Side-chain preferences of a nanobody modelled against a mycobacterial cupin

The target was an (S)-ureidoglycine aminohydrolase cupin domain-containing protein from Mycobacteriaceae, with the sequence: MQSAFAQDDDLMDSPIDPSWVIEGQPRARSRRWHTSGDSAVEFYIWDCSAGTFDWTFSSEEAVHIVAGEVRIGDPQTGIWLRPGDSAVFAAGTTHRWHVPDYVRKHATLRSPLPRMLIRAGRFATRVGRRLAAGSGRMTH

The starting binder was a nanobody (VHH) of 115 residues: QLQLVESGGGLVQAGGSMRLSCAASRNIRTYLVGWHRQAPGKQRELVAKILLTRIHYADSVKGRFTISRDNTKNTVYLQMNSLKVEDTAVYYCAARRHMTGETYWGQGTQVTVSS

Predicted structure:
């Protein structure tokens, strides 16, 4: 079993690219605490000090806020994420993050397989289940 | 470990064109990939960088250089047009893990622009 705790404090500096910072001097830290067996999924703890920046999600990312808060989007139309809240960000999207004081998240990053490979895998699994059921049924 | 190998450098006359390639040993689709250069006696400087569709160019190369990527070949390109003598430098490829900022560098390729 692999685990991460909300109070873990062994994070390493993970600088935000300065050209993407809108306001303040946000200082981010992270730690990767697990990678899936097929390397397609990575699990992180991440935190950040006060600032505003535009973050590009290069992978699909599921986010759980465990401390502090962040506003996603503009002041009038954006949403606030607070401890216990979750969000999923699509790969290839850019979102404005506004951290008024501090935020900590647990993040899961997934590189999606091409749709054709996913469809092929589902077909192969369906065929394999029929064969494993001890039925060599001829196509009828 | 991610490995980066630059290629395509060499000698070219001013006003000419050249394309550099940065081949990665594994998928770099999620990396911030950049070209940097270091001229003799100068500090290394950013030339261009790309993350997915977000692109940034140094002012000195805007309109002359184009960064692009081919994810099927794990390769990033720098197309350099209208080359000037001041573009002479060793060009380095860098790939940075976006979440952590961890950065990997290639060994560089020499570009020499003669007048």
């Amino acid at each position: 079993m692999q685990s991460a705790f909300a109070q873990d404090d062994d994070l390493m500096d993970s600088p935000i690219d300065p050209s993407w910072v809108i306001e303040g001097q946000p200082r981010a830290r992270s730690r990767r605490w697990h990678t899936s067996g097929d390397s397609a999924v990575e699990f992180y703890i991440w935190d950040c000090s006060a600032g505003t920046f535009d973050w590009t999600f290069s992978s699909e990312e599921a986010v759980h806020i465990v401390a502090g808060e962040v506003r996603i989007g503009d002041p009038q139309t954006g949403i606030w994420l607070r401890p216990g809240d979750s969000a999923v960000f699509a790969a290839g999207t850019t979102h404005r993050w506004h951290v008024p004081d501090y935020v900590r998240k647990h993040a899961t990053l997934r590189s999606p397989l091409p749709r054709m490979l996913i469809r092929a895998g589902r077909f192969a699994t369906r065929v394999g289940r029929r064969l494993a059921a001890g039925s060599g049924r001829m196509t009828h | 470990q991610l490995q980066l190998v630059e290629s395509g450098g060499g000698l070219v006359q001013a006003g000419g064109s050249m394309r550099l390639s940065c081949a990665a040993s594994r998928n770099i689709r999620t990396y911030l990939v950049g070209w940097h250069r270091q001229a003799p006696g100068k500090q290394r400087e950013l030339v261009a960088k790309i993350l997915l569709t977000r692109i940034h160019y140094a002012d000195s190369v805007k309109g002359r250089f184009t960064i692009s990527r081919d994810n099927t070949k794990n390769t990033v390109y720098l197309q350099m047009n209208s080359l000037k003598v001041e573009d002479t430098a060793v060009y380095y490829c860098a790939a940075r893990r976006h979440m952590t900022g961890e950065t990997y560098w290639g060994q560089g390729t020499q570009v020499t622009v003669s007048s």

Residues were numbered sequentially along each chain, without an antibody numbering scheme. All structures were computed, and every statement about binding was a prediction drawn from them, not a measurement.

The site combined an aromatic surface, formed by target W20, Y44, W46 and W55, with exposed backbone and the charged target residues D17, R32 and E42. The nanobody's CDR3 lay against the aromatic surface, CDR2 met the region around target W20 and T56, and CDR1 reached the loop at target S58. Each mutant was made from, and compared with, the best design up to that point, termed the template.

The T100E mutation brought a predicted improvement in affinity over the starting design. In CDR3, T100 had rested against target Y44 and made a backbone hydrogen bond to target S14. Glutamate kept both contacts and added a salt bridge to target R32 and a hydrogen bond to Y44, so its reach and negative charge probably suited this edge of the site. Elsewhere, binder K49 and H56 gained packing against target D17 and S19, respectively, and binder M99 gained a backbone hydrogen bond to S14. This mutant became the template.

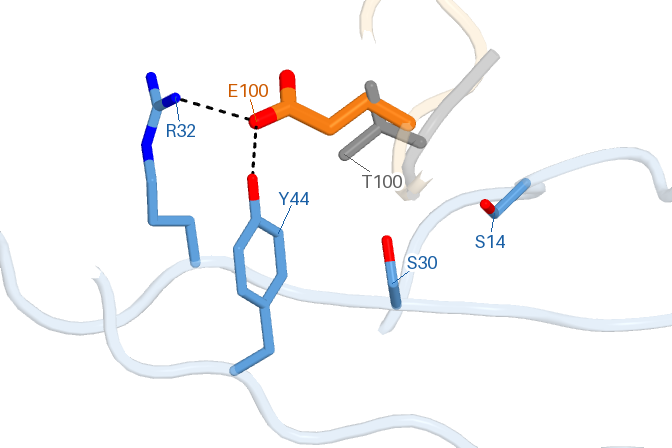
T100E, with the old side chain in gray, the new one in orange and target S14, S30, R32 and Y44 in blue. Here and below, any dashes link polar atoms that lie close in one sampled model; the discussion ignores those that don't recur across predictions.

The binder with G101A was predicted to underperform the template. Glycine and alanine at this CDR3 position both only grazed target D13, S14 and P15, so the contacts did not explain the loss. The loop may have needed a backbone geometry more accessible to glycine, which was retained.

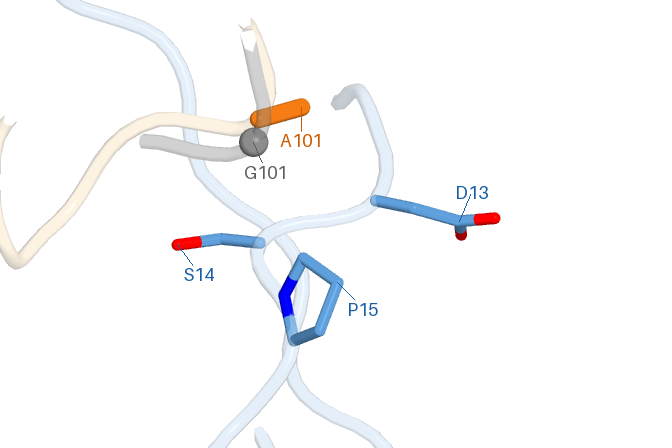
G101A beside target D13, S14 and P15.

For the T30Q mutant, computed affinity stayed about level with that of the template. In CDR1, threonine had packed against target S58, whereas the longer glutamine formed a hydrogen bond to target S59. One contact apparently compensated for the other, and T30 was kept.

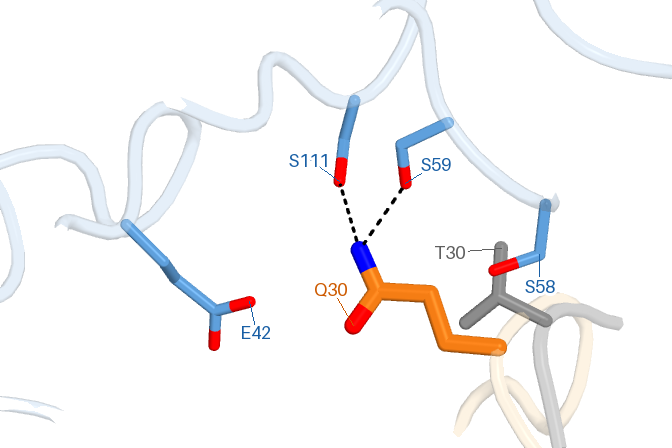
T30Q with target E42, S58, S59 and S111.

Predicted affinity after T30S stood roughly where the template's did. Lacking threonine's methyl group, serine made only marginal contact with target S58, which suggested that this packing contributed little. The template was unchanged.

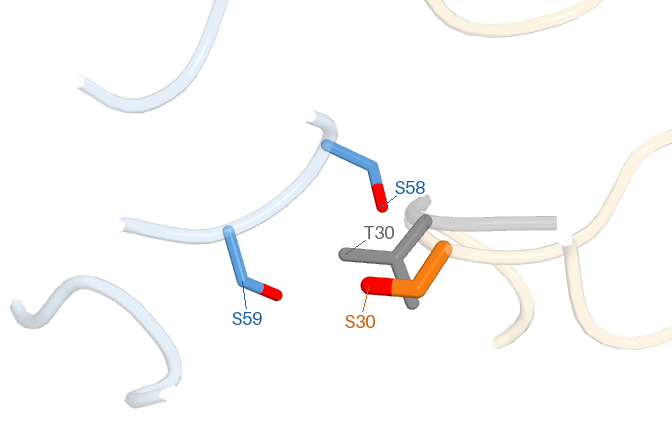
T30S next to target S58 and S59.

The R97G mutation led to a decline in predicted affinity. In CDR3, R97 had formed a salt bridge with target E42 while lying near the similarly charged target R32. Glycine made no lasting contact, and binder M99 also lost its packing against target W55. The arginine therefore seemed worth more than any repulsion it incurred, although added loop flexibility may have contributed to the loss.

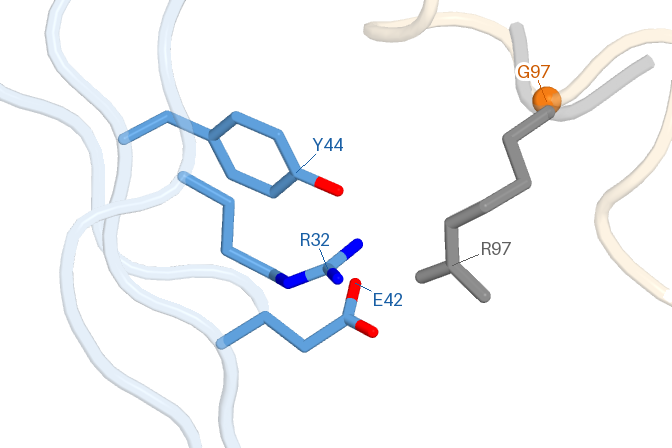
R97G facing target R32, E42 and Y44.

The binder with R97Y was expected to fall far short of the template. The salt bridge to target E42 was no longer possible, and the mutant could not be placed reliably on the target. A bulky neutral ring was presumably a poor substitute for a flexible cation, even though it removed the positive charge near target R32.

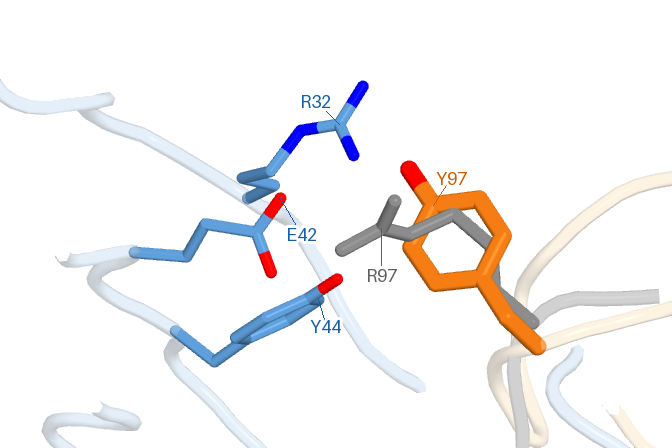
R97Y laid onto the template's pose, with target R32, E42 and Y44.

For the L52T mutant, modelled affinity remained close to the template's. Both leucine and the smaller, more polar threonine lay against target S58, so this CDR2 contact did not appear to require a large hydrophobic group. Leucine stayed in the template.

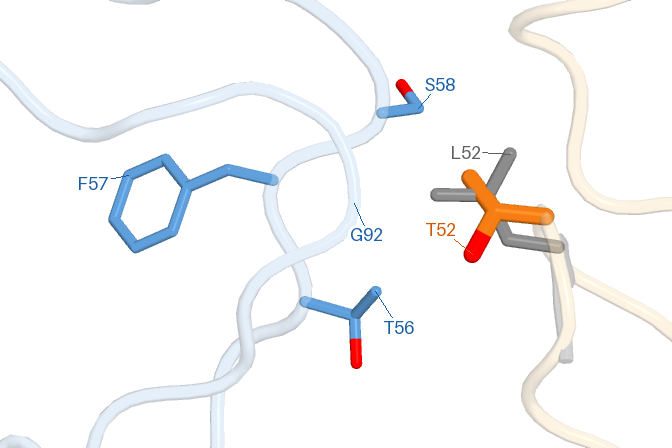
L52T near target T56, F57, S58 and G92.

Affinity after M99L was predicted to lie below that of the template. In CDR3, methionine had nestled against target Y44, W46 and W55, with backbone hydrogen bonds to target S14 and S30. Leucine preserved all of these and also touched target L109, so no lost contact accounted for the result. The unbranched, pliable methionine may simply have fitted the rings better, and it was retained.

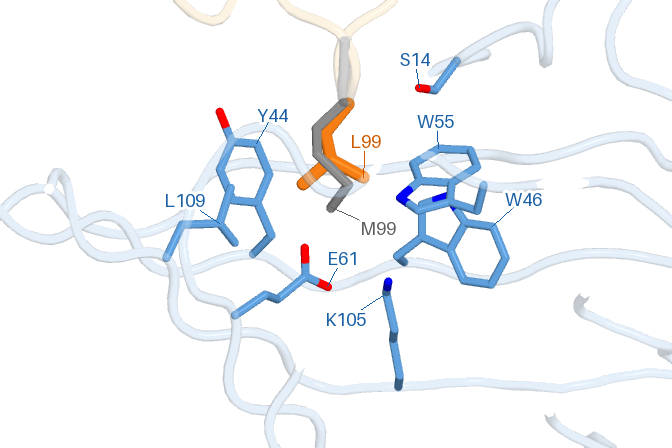
M99L among target S14, Y44, W46, W55 and L109.

The R54Y mutation produced a steep decline in computed affinity. From CDR2, arginine had packed against target W20 and T56 and formed hydrogen bonds to T56 and the backbone of target D54. No dependable binding arrangement emerged for the mutant, leaving its contacts unknown. A rigid ring with a single hydroxyl probably could not reproduce the reach and hydrogen bonding of arginine.

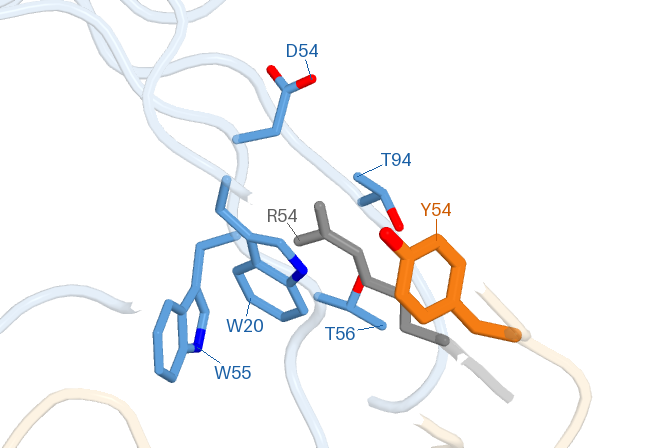
R54Y with target W20, D54, W55, T56 and T94.

The binder with R97E was predicted to underperform the template by a wide margin, and its position on the target was uncertain. Glutamate might in principle have paired with target R32, but it replaced the salt bridge to target E42 with a potential repulsion. Together with the glycine and tyrosine mutants, this pointed to E42 as the partner that mattered for binder position 97.

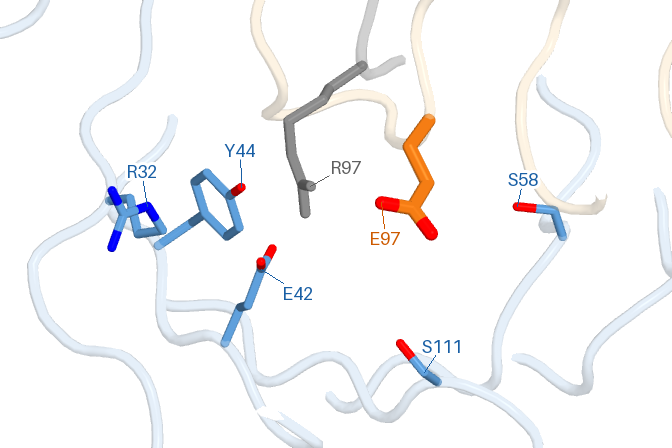
R97E alongside target R32, E42 and Y44.

For the H98R mutant, predicted affinity fell relative to the template. The CDR3 histidine had contacted target W20 and W55 and formed a hydrogen bond to the backbone of target T56. Arginine kept only the W55 contact, and binder R54 lost its hydrogen bond to the backbone of target D54. The long, charged side chain seemed to fit poorly by the tryptophans and was not adopted.

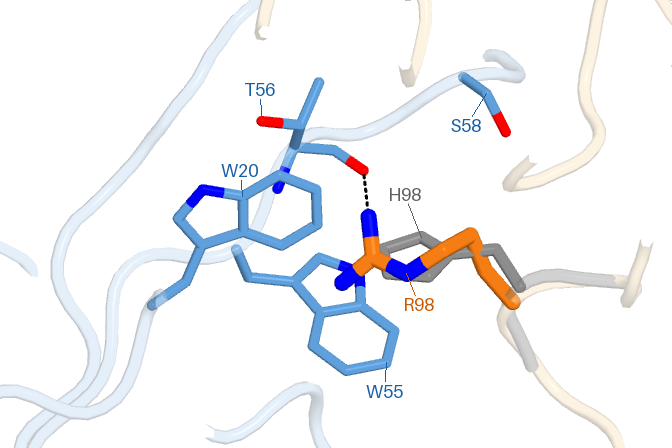
H98R beside target W20, W55, T56 and S58.

Modelled affinity after M99K stood far below that of the template. Whereas methionine had been seated against target Y44, W46 and W55, the lysine mutant gave no trustworthy complex. Lysine is also long and unbranched, so the likely difficulty was the cost of withdrawing its charge from water into a largely nonpolar setting.

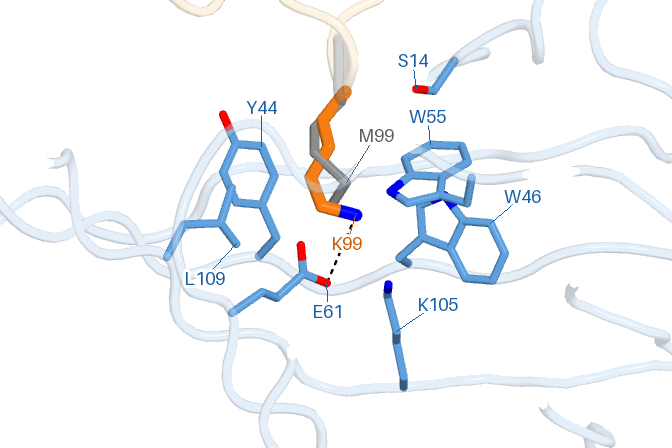
M99K with target Y44, W46, W55, E61 and K105.

The H98P mutation gave an improvement in predicted affinity over the template. Proline maintained the packing against target W20 and W55 but gave up the hydrogen bond to the backbone of target T56, while binder L32 shifted its contact from W20 to target D17. Since arginine and proline both lost that hydrogen bond, with opposite outcomes, a compact fit against both tryptophans appeared more important. Proline may also have stiffened CDR3 in a suitable shape. The template now carried H98P+T100E.

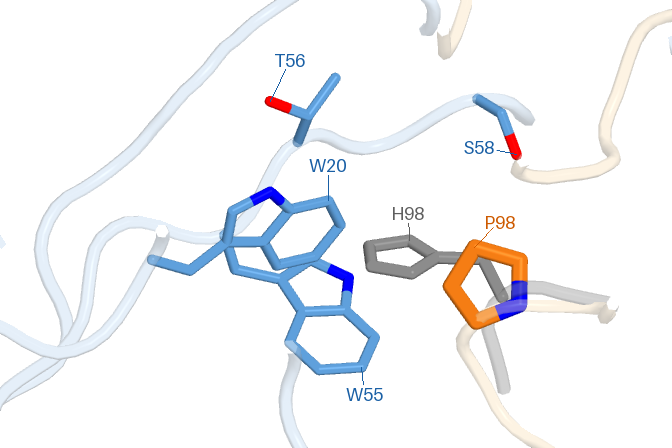
H98P and target W20, W55, T56 and S58.

The binder with R29I was predicted to outbind this template. In CDR1, arginine had made no persistent contact with the target, whereas isoleucine packed against target P112. Binder T30 also came to rest on P112, while losing its backbone hydrogen bond to target S58. The new nonpolar contact with the proline ring plausibly outweighed that loss, and R29I was carried forward.

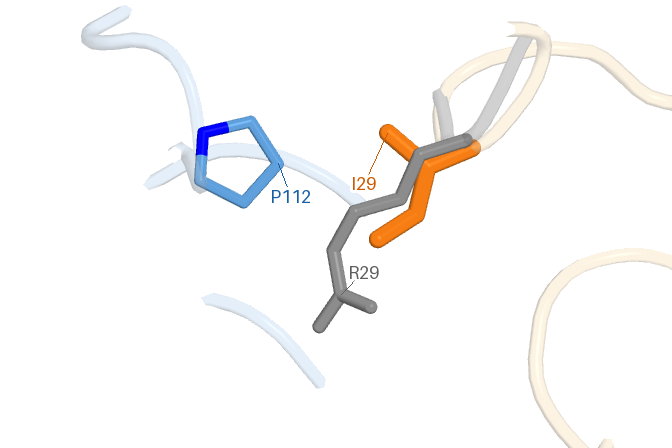
R29I next to target P112.

For the R54M mutant, computed affinity fell sharply from that of the template. Methionine lay against target W20 and T56, but lacked arginine's packing against target D54 and its hydrogen bonds to the D54 backbone and T56. Binder T30 regained its backbone hydrogen bond to target S58. Neither this nor nonpolar packing seemed able to replace the polar contacts of the guanidinium group.

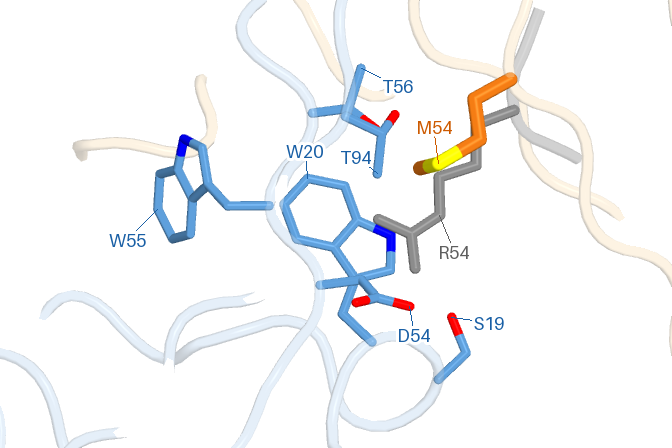
R54M among target S19, W20, D54 and T56.

Expected affinity after R54N stood below that of the template. Asparagine preserved a hydrogen bond to target T56, but the shorter side chain lost the contacts with target W20 and D54. Binder T30 recovered its backbone hydrogen bond to target S58, and binder L51 gained packing against the same residue. The surviving bond to T56 may explain why the penalty was milder than with methionine. Arginine was retained.

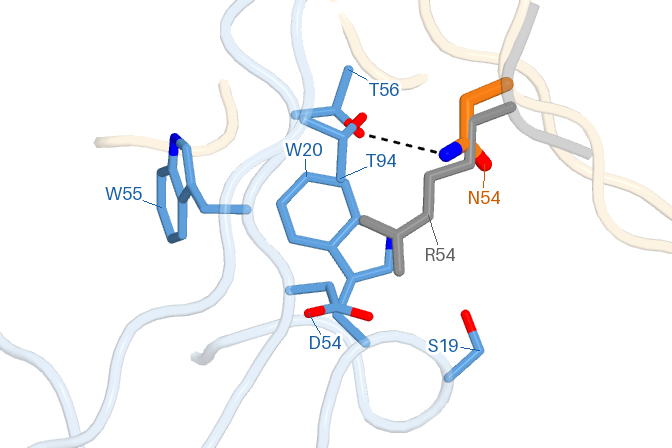
R54N with target S19, W20, D54 and T56.

The best design overall was R29I+H98P+T100E, which had a confidently modelled interface and was predicted to bind far better than the starting nanobody. Its sequence was: QLQLVESGGGLVQAGGSMRLSCAASRNIITYLVGWHRQAPGKQRELVAKILLTRIHYADSVKGRFTISRDNTKNTVYLQMNSLKVEDTAVYYCAARRPMEGETYWGQGTQVTVSS

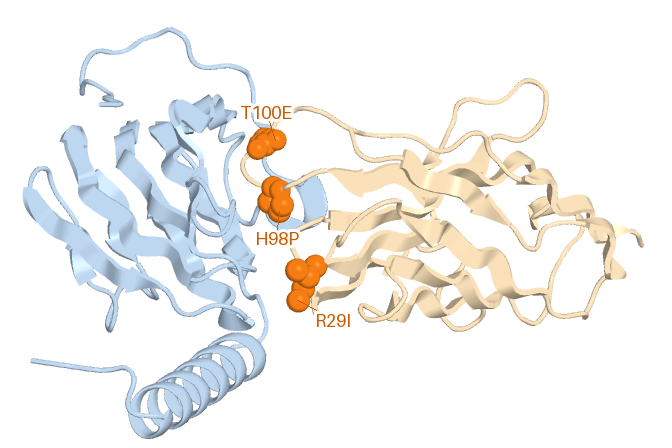
The whole final complex, with the target in pale blue, the binder in pale orange and the side chains of R29I+H98P+T100E as orange spheres.

Taken together, the predictions favored an interface carried by binder positions 97 to 100 in CDR3 and position 54 in CDR2. The aromatic surface was best served by a compact proline at 98, against target W20 and W55, and a flexible, uncharged methionine at 99, against target Y44, W46 and W55. These were flanked by complementary charges, with arginine at 97 for target E42 and glutamate at 100 for target R32. At 54, arginine was preferred to every alternative tried, probably because it both packed against target W20 and formed hydrogen bonds to target D54 and T56. At the periphery, a hydrophobic isoleucine at binder position 29 suited target P112, while positions 30 and 52 tolerated the polar substitutions tested.

The predictions argued against replacing binder R54 or R97, placing a long cation at 98, introducing a positive charge or a branched leucine at 99, or adding even a methyl group to binder G101.